Binder substitutions against an Acinetobacter outer membrane beta-barrel protein

The target is an outer membrane beta-barrel protein from Acinetobacter: MLNNTLKLGLLVAAVAASSSVFADNHTFSLGYAQTEVEGFTDLKGINAQYRYEWDSPFSLLASVSYMERKVTMVDAPDEIYKTKVDYTSFLLGPAYRFNNVVSAYALVGVAKIDSKDDEYDDVGFVGSESNSATELAYGAGVIVNPIQNLSINVGYEGSKLTSKNSDKQAFNGFNVGVGYRF

The starting design is a 91-residue minibinder: SDSEELTAAFVAGLKAMGLSPPQVAEAGSLFSRFLSYLADDDYYDYGNETEEQKEERKKMEEQDKKNAAAAISTLFQLGLVIAQAMKELAQ

Here is the predicted structure of the unmutated complex.
Amino acid sequence: MLNNTLKLGLLVAAVAASSSVFADNHTFSLGYAQTEVEGFTDLKGINAQYRYEWDSPFSLLASVSYMERKVTMVDAPDEIYKTKVDYTSFLLGPAYRFNNVVSAYALVGVAKIDSKDDEYDDVGFVGSESNSATELAYGAGVIVNPIQNLSINVGYEGSKLTSKNSDKQAFNGFNVGVGYRF
Amino acid sequence: SDSEELTAAFVAGLKAMGLSPPQVAEAGSLFSRFLSYLADDDYYDYGNETEEQKEERKKMEEQDKKNAAAAISTLFQLGLVIAQAMKELAQ
């Protein structure tokens, strides 16, 4: 399920693009995001980034990702388990512009990881269980401006989920996006 | 649906930027297609996999990789359409 945070980000981008005023530059980017989850399958979704540049090689970058996956586990003809995992993150950090074309960035923030497990039998819905955790998240990547109004980003994002019994699951992912710089 | 809502918001943004109706239609279609490669298909997990179930799982994993590549390719096509549109607006 795509969430309201991403919808809001797209709306803000449209408004900001129409109201740009001075020498500072703004970049809104949209991308594909995928993460490998240790002991599970991959989650996939969307990444959005905002970059604010001023008269400095340093700039500010914010990144929001939403990824999900549904898994249906079939134990017997009449025993079905459905699991959904959602990953939502917000990261913030510096980017450094090496020249008119190439920049790099490093981000830190948080990821909220939600899971829901539903059980069904031949009578119908049996029950469900939900879990939620908030973990530290980190990212790094590069941004390329082949021309001044176009942005391409490729990056890494990671986090680690600690379960209730102290087991740990690593989330290691990438994102690729394109943006408009104005 | 969430996909339709996101596409509508994206299209509204393109109109606000001043893209022409044909450009808005093309970019909107590409964005919708990009979202379609993200659509959730149920991933099936079998406890003790038969050889047939193992082969089916491998096919699903291959399809996921193809969808990721298609999503990225569609995103780049969208970027090119928008870049061309912005170039025309600057003239």

All structures and outcomes here are computational predictions, assessed at the binding interface, and none is measured.

Round 1 changes binder Ala39, a loop residue that just grazes target Lys44, to Pro. The substitution is predicted to be neutral, and the starting design stays. Proline rests against target Lys44 and Arg69, but binder Asp45 loses a backbone hydrogen bond to target Val74, so gain and loss may cancel.

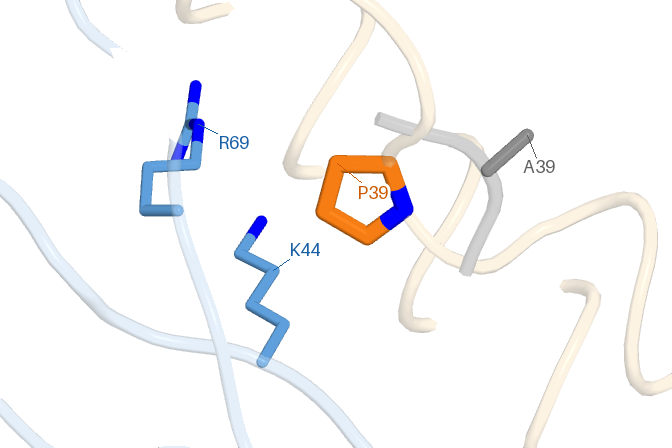
Ala39 to Pro beside target Lys44 and Arg69, with the old side chain gray, the new one orange and target residues blue. Each close-up shows one of several predicted models, with close polar atoms joined by dashes; the text follows the consensus of the predictions, so the two can differ.

Round 2 changes Phe34 to Gln in the binder's second helix, where the ring lies against target Tyr32 and Ile46. The modelled interaction gets much weaker, and Phe34 stays. The variant cannot be placed reliably on the target. A flexible polar amide is probably a poor replacement for a ring on this aromatic and aliphatic patch.

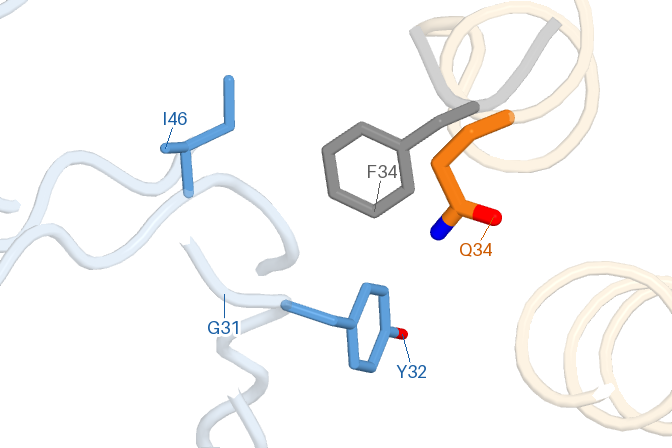
Phe34 to Gln, laid onto the earlier design's pose, with target Gly31, Tyr32 and Ile46.

Round 3 changes Ala83 to Thr in the binder's third helix, where alanine makes no consistent target contact. This is predicted to be beneficial and gives the best design so far. Threonine meets target Asn149 and Tyr180, suggesting that a slightly larger side chain bridges a gap that alanine leaves open.

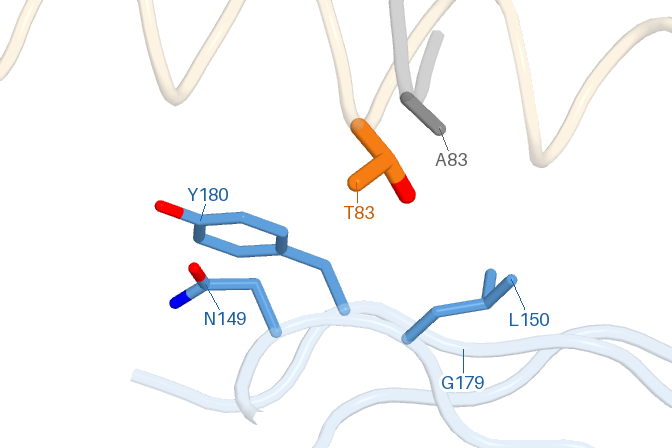
Ala83 to Thr, with target Asn149, Leu150, Gly179 and Tyr180.

Round 4 combines Tyr43 to Gln with Gly47 to Met. Tyr43, in the binder's strand, touches target Thr41 and Val71 and makes backbone hydrogen bonds with Lys70 and Thr72. Binder Gly47, in the following loop, bonds to the backbone of target Val74. The pair is predicted to be neutral and is not kept. Those backbone bonds survive, which may explain the tolerance. Gln43 trades the Val71 contact for a hydrogen bond to Thr41, while Met47 reaches target Asp75.

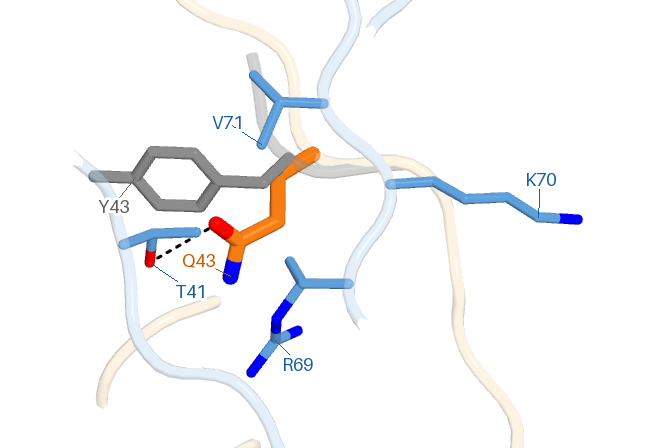
Tyr43 to Gln, with target Thr41, Arg69, Lys70 and Val71.

Round 5 changes Tyr46 to Val in the binder's strand, where tyrosine leans on target Val74. The modelled interaction is about the same, and Tyr46 stays. Valine, which suits strands, contacts target Met73 and Asp75 and bonds to the Val74 backbone. Binder Tyr44 gains a backbone bond to target Thr72, but binder Tyr43 leaves target Val71, perhaps offsetting the gains.

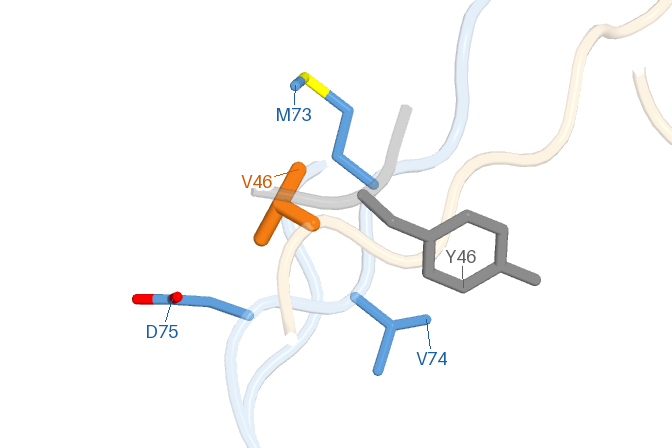
Tyr46 to Val, with the old binder laid onto the new pose beside target Met73, Val74 and Asp75.

Round 6 changes Leu38 to Ile in the binder's second helix, against target Tyr32 and Gly45. The predicted effect is neutral, so leucine remains. Isoleucine touches the same residues, as might be expected of an equally sized hydrophobic side chain.

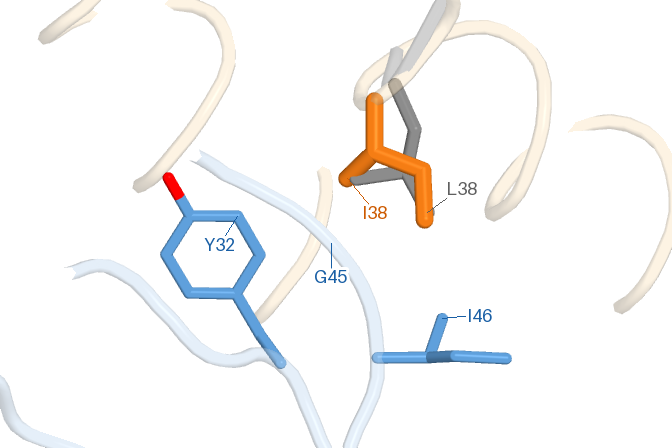
Leu38 to Ile, with the old binder laid onto the new pose beside target Tyr32, Gly45 and Ile46.

Round 7 pairs Gly47 to Tyr with Phe76 to Met. Binder Gly47 has its backbone bond to target Val74, and Phe76, in the third helix, contacts target Ile152, Val176 and Val178. The modelled interaction gets stronger, and both substitutions join Thr83 in the best design so far. Tyr47 keeps the backbone bond and adds contact with target Asp75, while Met76 lies over target Gly177 and Val178. Flexible methionine may follow this shallow surface better than a rigid ring, but the round cannot separate the two effects.

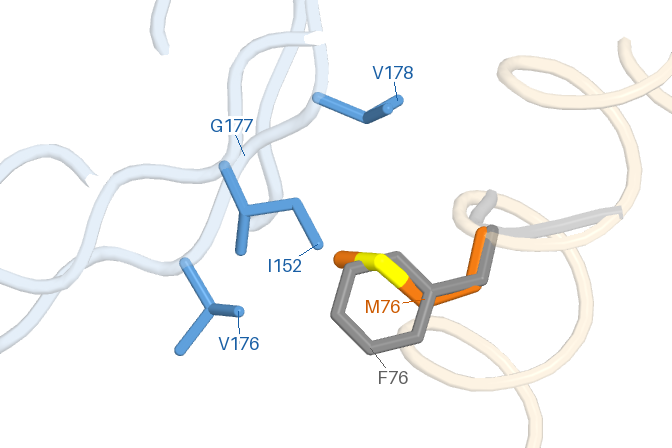
Phe76 to Met, with target Ile152, Val176, Gly177 and Val178.

Round 8 repeats Leu38 to Ile in the updated binder, where leucine still touches target Tyr32 and Gly45. It is again predicted to be neutral and is not kept. Isoleucine now also reaches target Ile46, which apparently adds little.

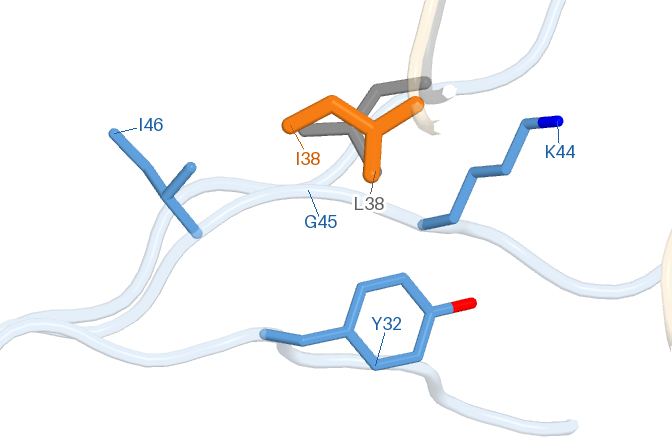
Leu38 to Ile, with target Tyr32, Lys44, Gly45 and Ile46.

Round 9 combines Asp40 to Tyr with Leu75 to Ile. Asp40, in a binder loop, brushes target Lys44, and Leu75, in the third helix, covers target Leu30, Gly31 and Val178. The pair is predicted to be deleterious and is dropped. Tyr40 only skims target Arg69 and Lys70, and Ile75 loses Val178. Contacts are gained around the binder's strand, but binder Ala68 and Met76 part from target Tyr32 and Gly177, respectively. Beta-branched isoleucine may seat the helix less well, though either substitution could be responsible.

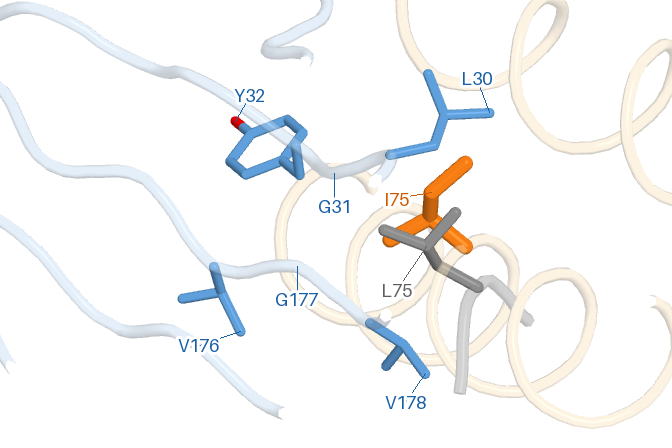
Leu75 to Ile, with target Leu30, Gly31, Tyr32, Val176, Gly177 and Val178.

Round 10 changes Gly79 to Trp, where the binder's third helix lightly touches target Leu150 and Val178. This is predicted to be strongly deleterious, and glycine stays. Tryptophan presses on both residues and hydrogen bonds to the backbone of target Gly179, but binder Met76 loses target Gly177 and binder Thr83 loses target Asn149. The bulky ring probably props the helix away from the barrel.

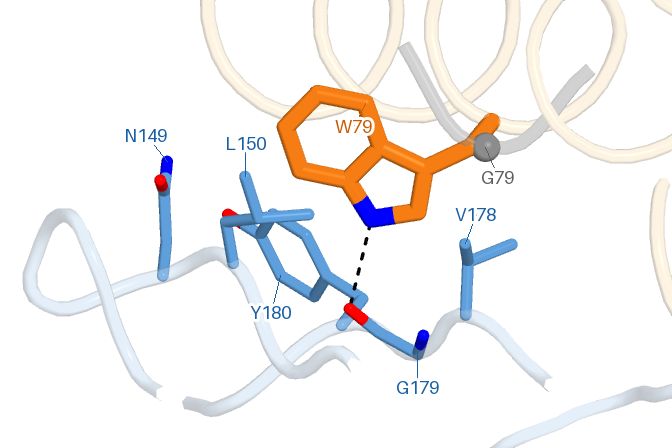
Gly79 to Trp, with target Asn149, Leu150, Val178, Gly179 and Tyr180.

Round 11 pairs Phe34 to Asp with Asp41 to Leu. Binder Phe34 sits on target Tyr32 and Ile46, and Asp41, in a binder loop, has marginal contact with target Lys70. The modelled interaction gets far weaker, and neither is kept. No dependable pose emerges. A charge on the hydrophobic patch is a plausible cause, in line with round 2, although Leu41 is not tested alone.

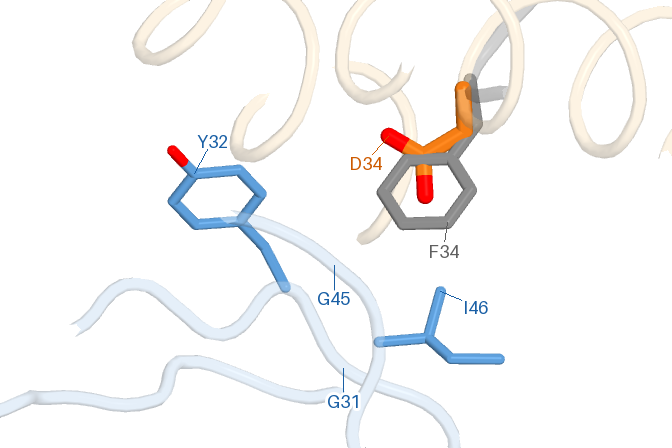
Phe34 to Asp, laid onto the earlier design's pose, with target Gly31, Tyr32, Gly45 and Ile46.

Round 12 changes Ala71 to Trp in the binder's third helix, where the methyl group meets target Tyr32. The predicted effect is strongly deleterious, so alanine remains. Tryptophan contacts target Tyr32 and Gly45, but binder Phe34 and Leu38 both lose Tyr32, suggesting that it crowds them out. Binder Asp40 also nears the like-charged target Glu68. A new salt bridge from binder Glu5 to target Lys7 does not appear to compensate.

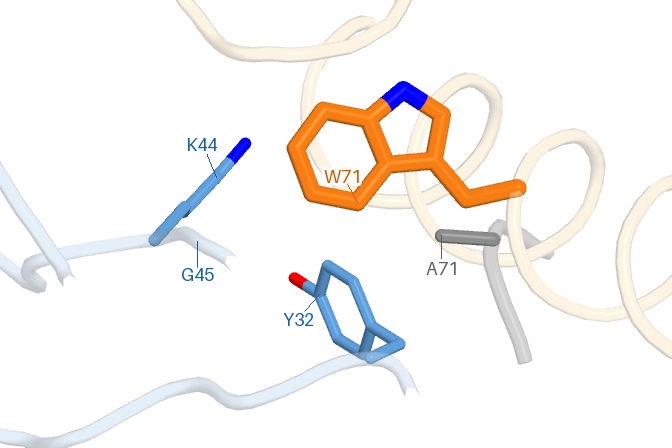
Ala71 to Trp, with target Tyr32, Lys44 and Gly45.

Round 13 changes binder Phe34, on target Tyr32 and Ile46, to Tyr. The modelled interaction is essentially unchanged, and phenylalanine stays. Tyrosine keeps both contacts and hydrogen bonds to the backbone of target Gly31. Binder Glu5 and Met17 gain contacts with target Lys7 and Ala14, while binder Met76 loses target Gly177. Set beside glutamine and aspartate, this suggests that the ring matters and the hydroxyl is merely tolerated.

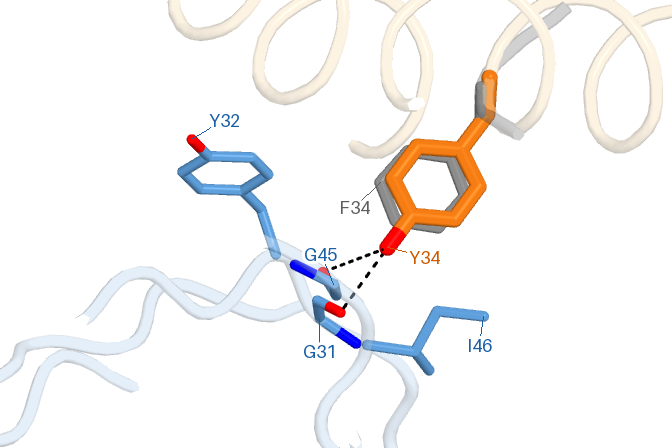
Phe34 to Tyr, with the old binder laid onto the new pose beside target Gly31, Tyr32, Gly45 and Ile46.

Round 14 changes binder Thr83, now touching target Asn149, Leu150 and Tyr180, to Trp. The modelled interaction gets weaker, and threonine is retained. Tryptophan keeps these partners and adds target Ile147, so the contacts do not explain the result. The site may suit something larger than alanine but well short of tryptophan.

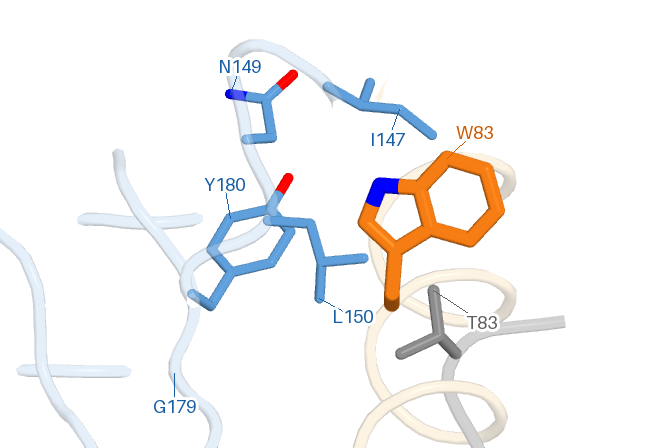
Thr83 to Trp, with target Ile147, Asn149, Leu150, Gly179 and Tyr180.

Round 15 changes binder Tyr47, which bonds to the backbone of target Val74 and touches Asp75, to Asn. This is predicted to be neutral, and tyrosine stays. Asparagine preserves both interactions, so this loop position seems not to need an aromatic ring.

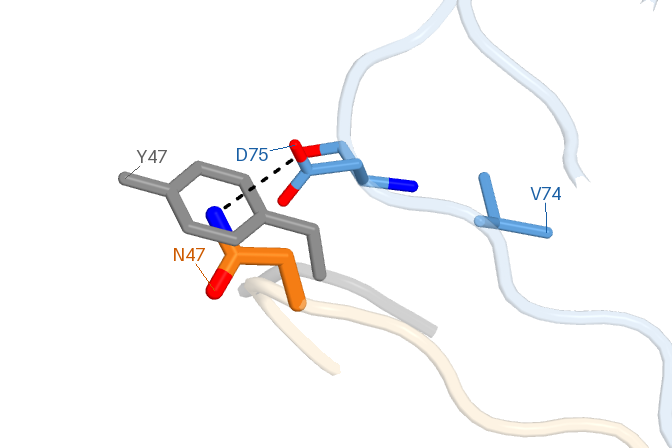
Tyr47 to Asn, with target Val74 and Asp75.

Round 16 changes Ala68 to Ser in the binder's third helix, against target Tyr32. The modelled interaction holds about level, and alanine remains. Serine hydrogen bonds to target Tyr32, Gln34 and Lys44, and the backbone of binder Asp64 also bonds to Lys44. These bonds may only repay the cost of stripping water from the polar groups.

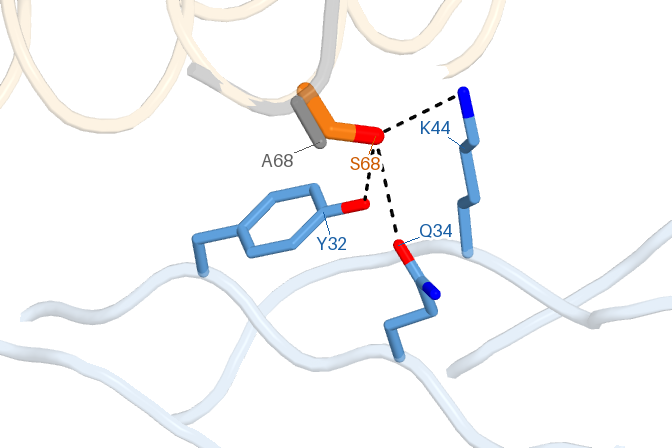
Ala68 to Ser, with target Tyr32, Gln34 and Lys44.

Round 17 changes Asp45 to Ile in the binder's strand, where aspartate touches target Met73 and makes backbone bonds with Thr72 and Val74. The substitution is predicted to be beneficial and is kept. Isoleucine retains these interactions and adds target Val71. A hydrophobic, strand-favoring side chain probably suits Val71 and Met73 better than a carboxylate does. Binder Asp40 also gains a hydrogen bond to the backbone of target Lys70, though it approaches the negative charge of target Glu68.

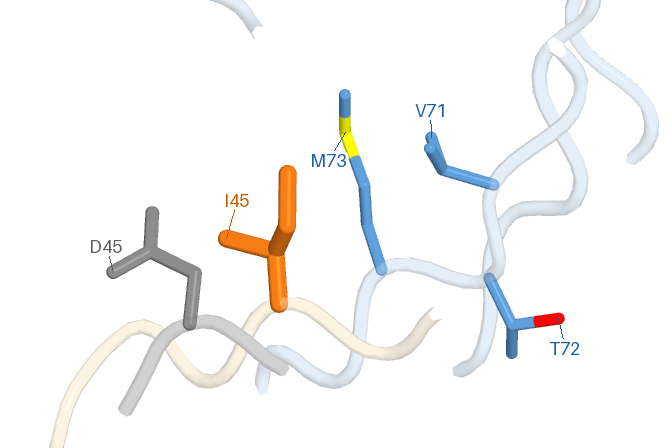
Asp45 to Ile, with target Val71, Thr72 and Met73.

The best design overall carries Asp45 to Ile, Gly47 to Tyr, Phe76 to Met and Ala83 to Thr. Its interface is predicted with confidence, and its modelled interaction is far stronger than that of the starting design. Its sequence is: SDSEELTAAFVAGLKAMGLSPPQVAEAGSLFSRFLSYLADDDYYIYYNETEEQKEERKKMEEQDKKNAAAAISTLMQLGLVITQAMKELAQ

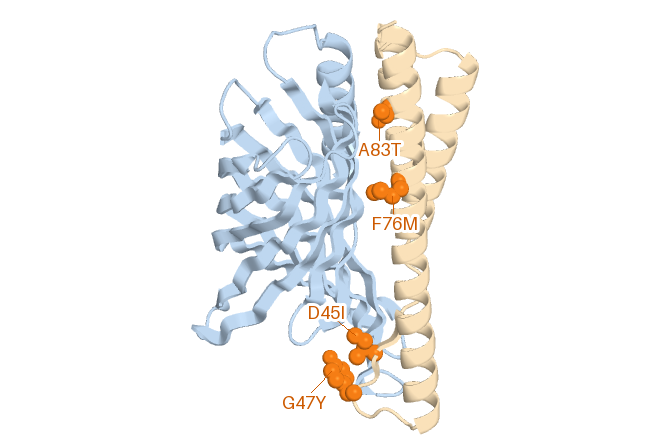
The final complex, with the target pale blue, the binder pale orange and side chains that differ from the start as orange spheres.

Against this target, the predictions favor a binder that lays hydrophobic helical faces around target Tyr32 and pairs a strand with the backbone at target Thr72 and Val74. On the helices, they favor an aromatic ring at binder position 34, leucine or isoleucine at 38, small residues at 71 and 79, and a modest side chain such as threonine at 83. Alanine and serine serve about equally at 68. Leucine at 75 and methionine at 76 are supported only by paired substitutions. Along the binder's strand and the following loop, the predictions prefer hydrophobic isoleucine to aspartate at 45, while 43, 46 and 47 accept other side chains with the backbone pairing intact. They disfavor polar, non-aromatic residues at 34 and tryptophan at 71, 79 or 83, especially where its bulk costs neighboring residues their contacts.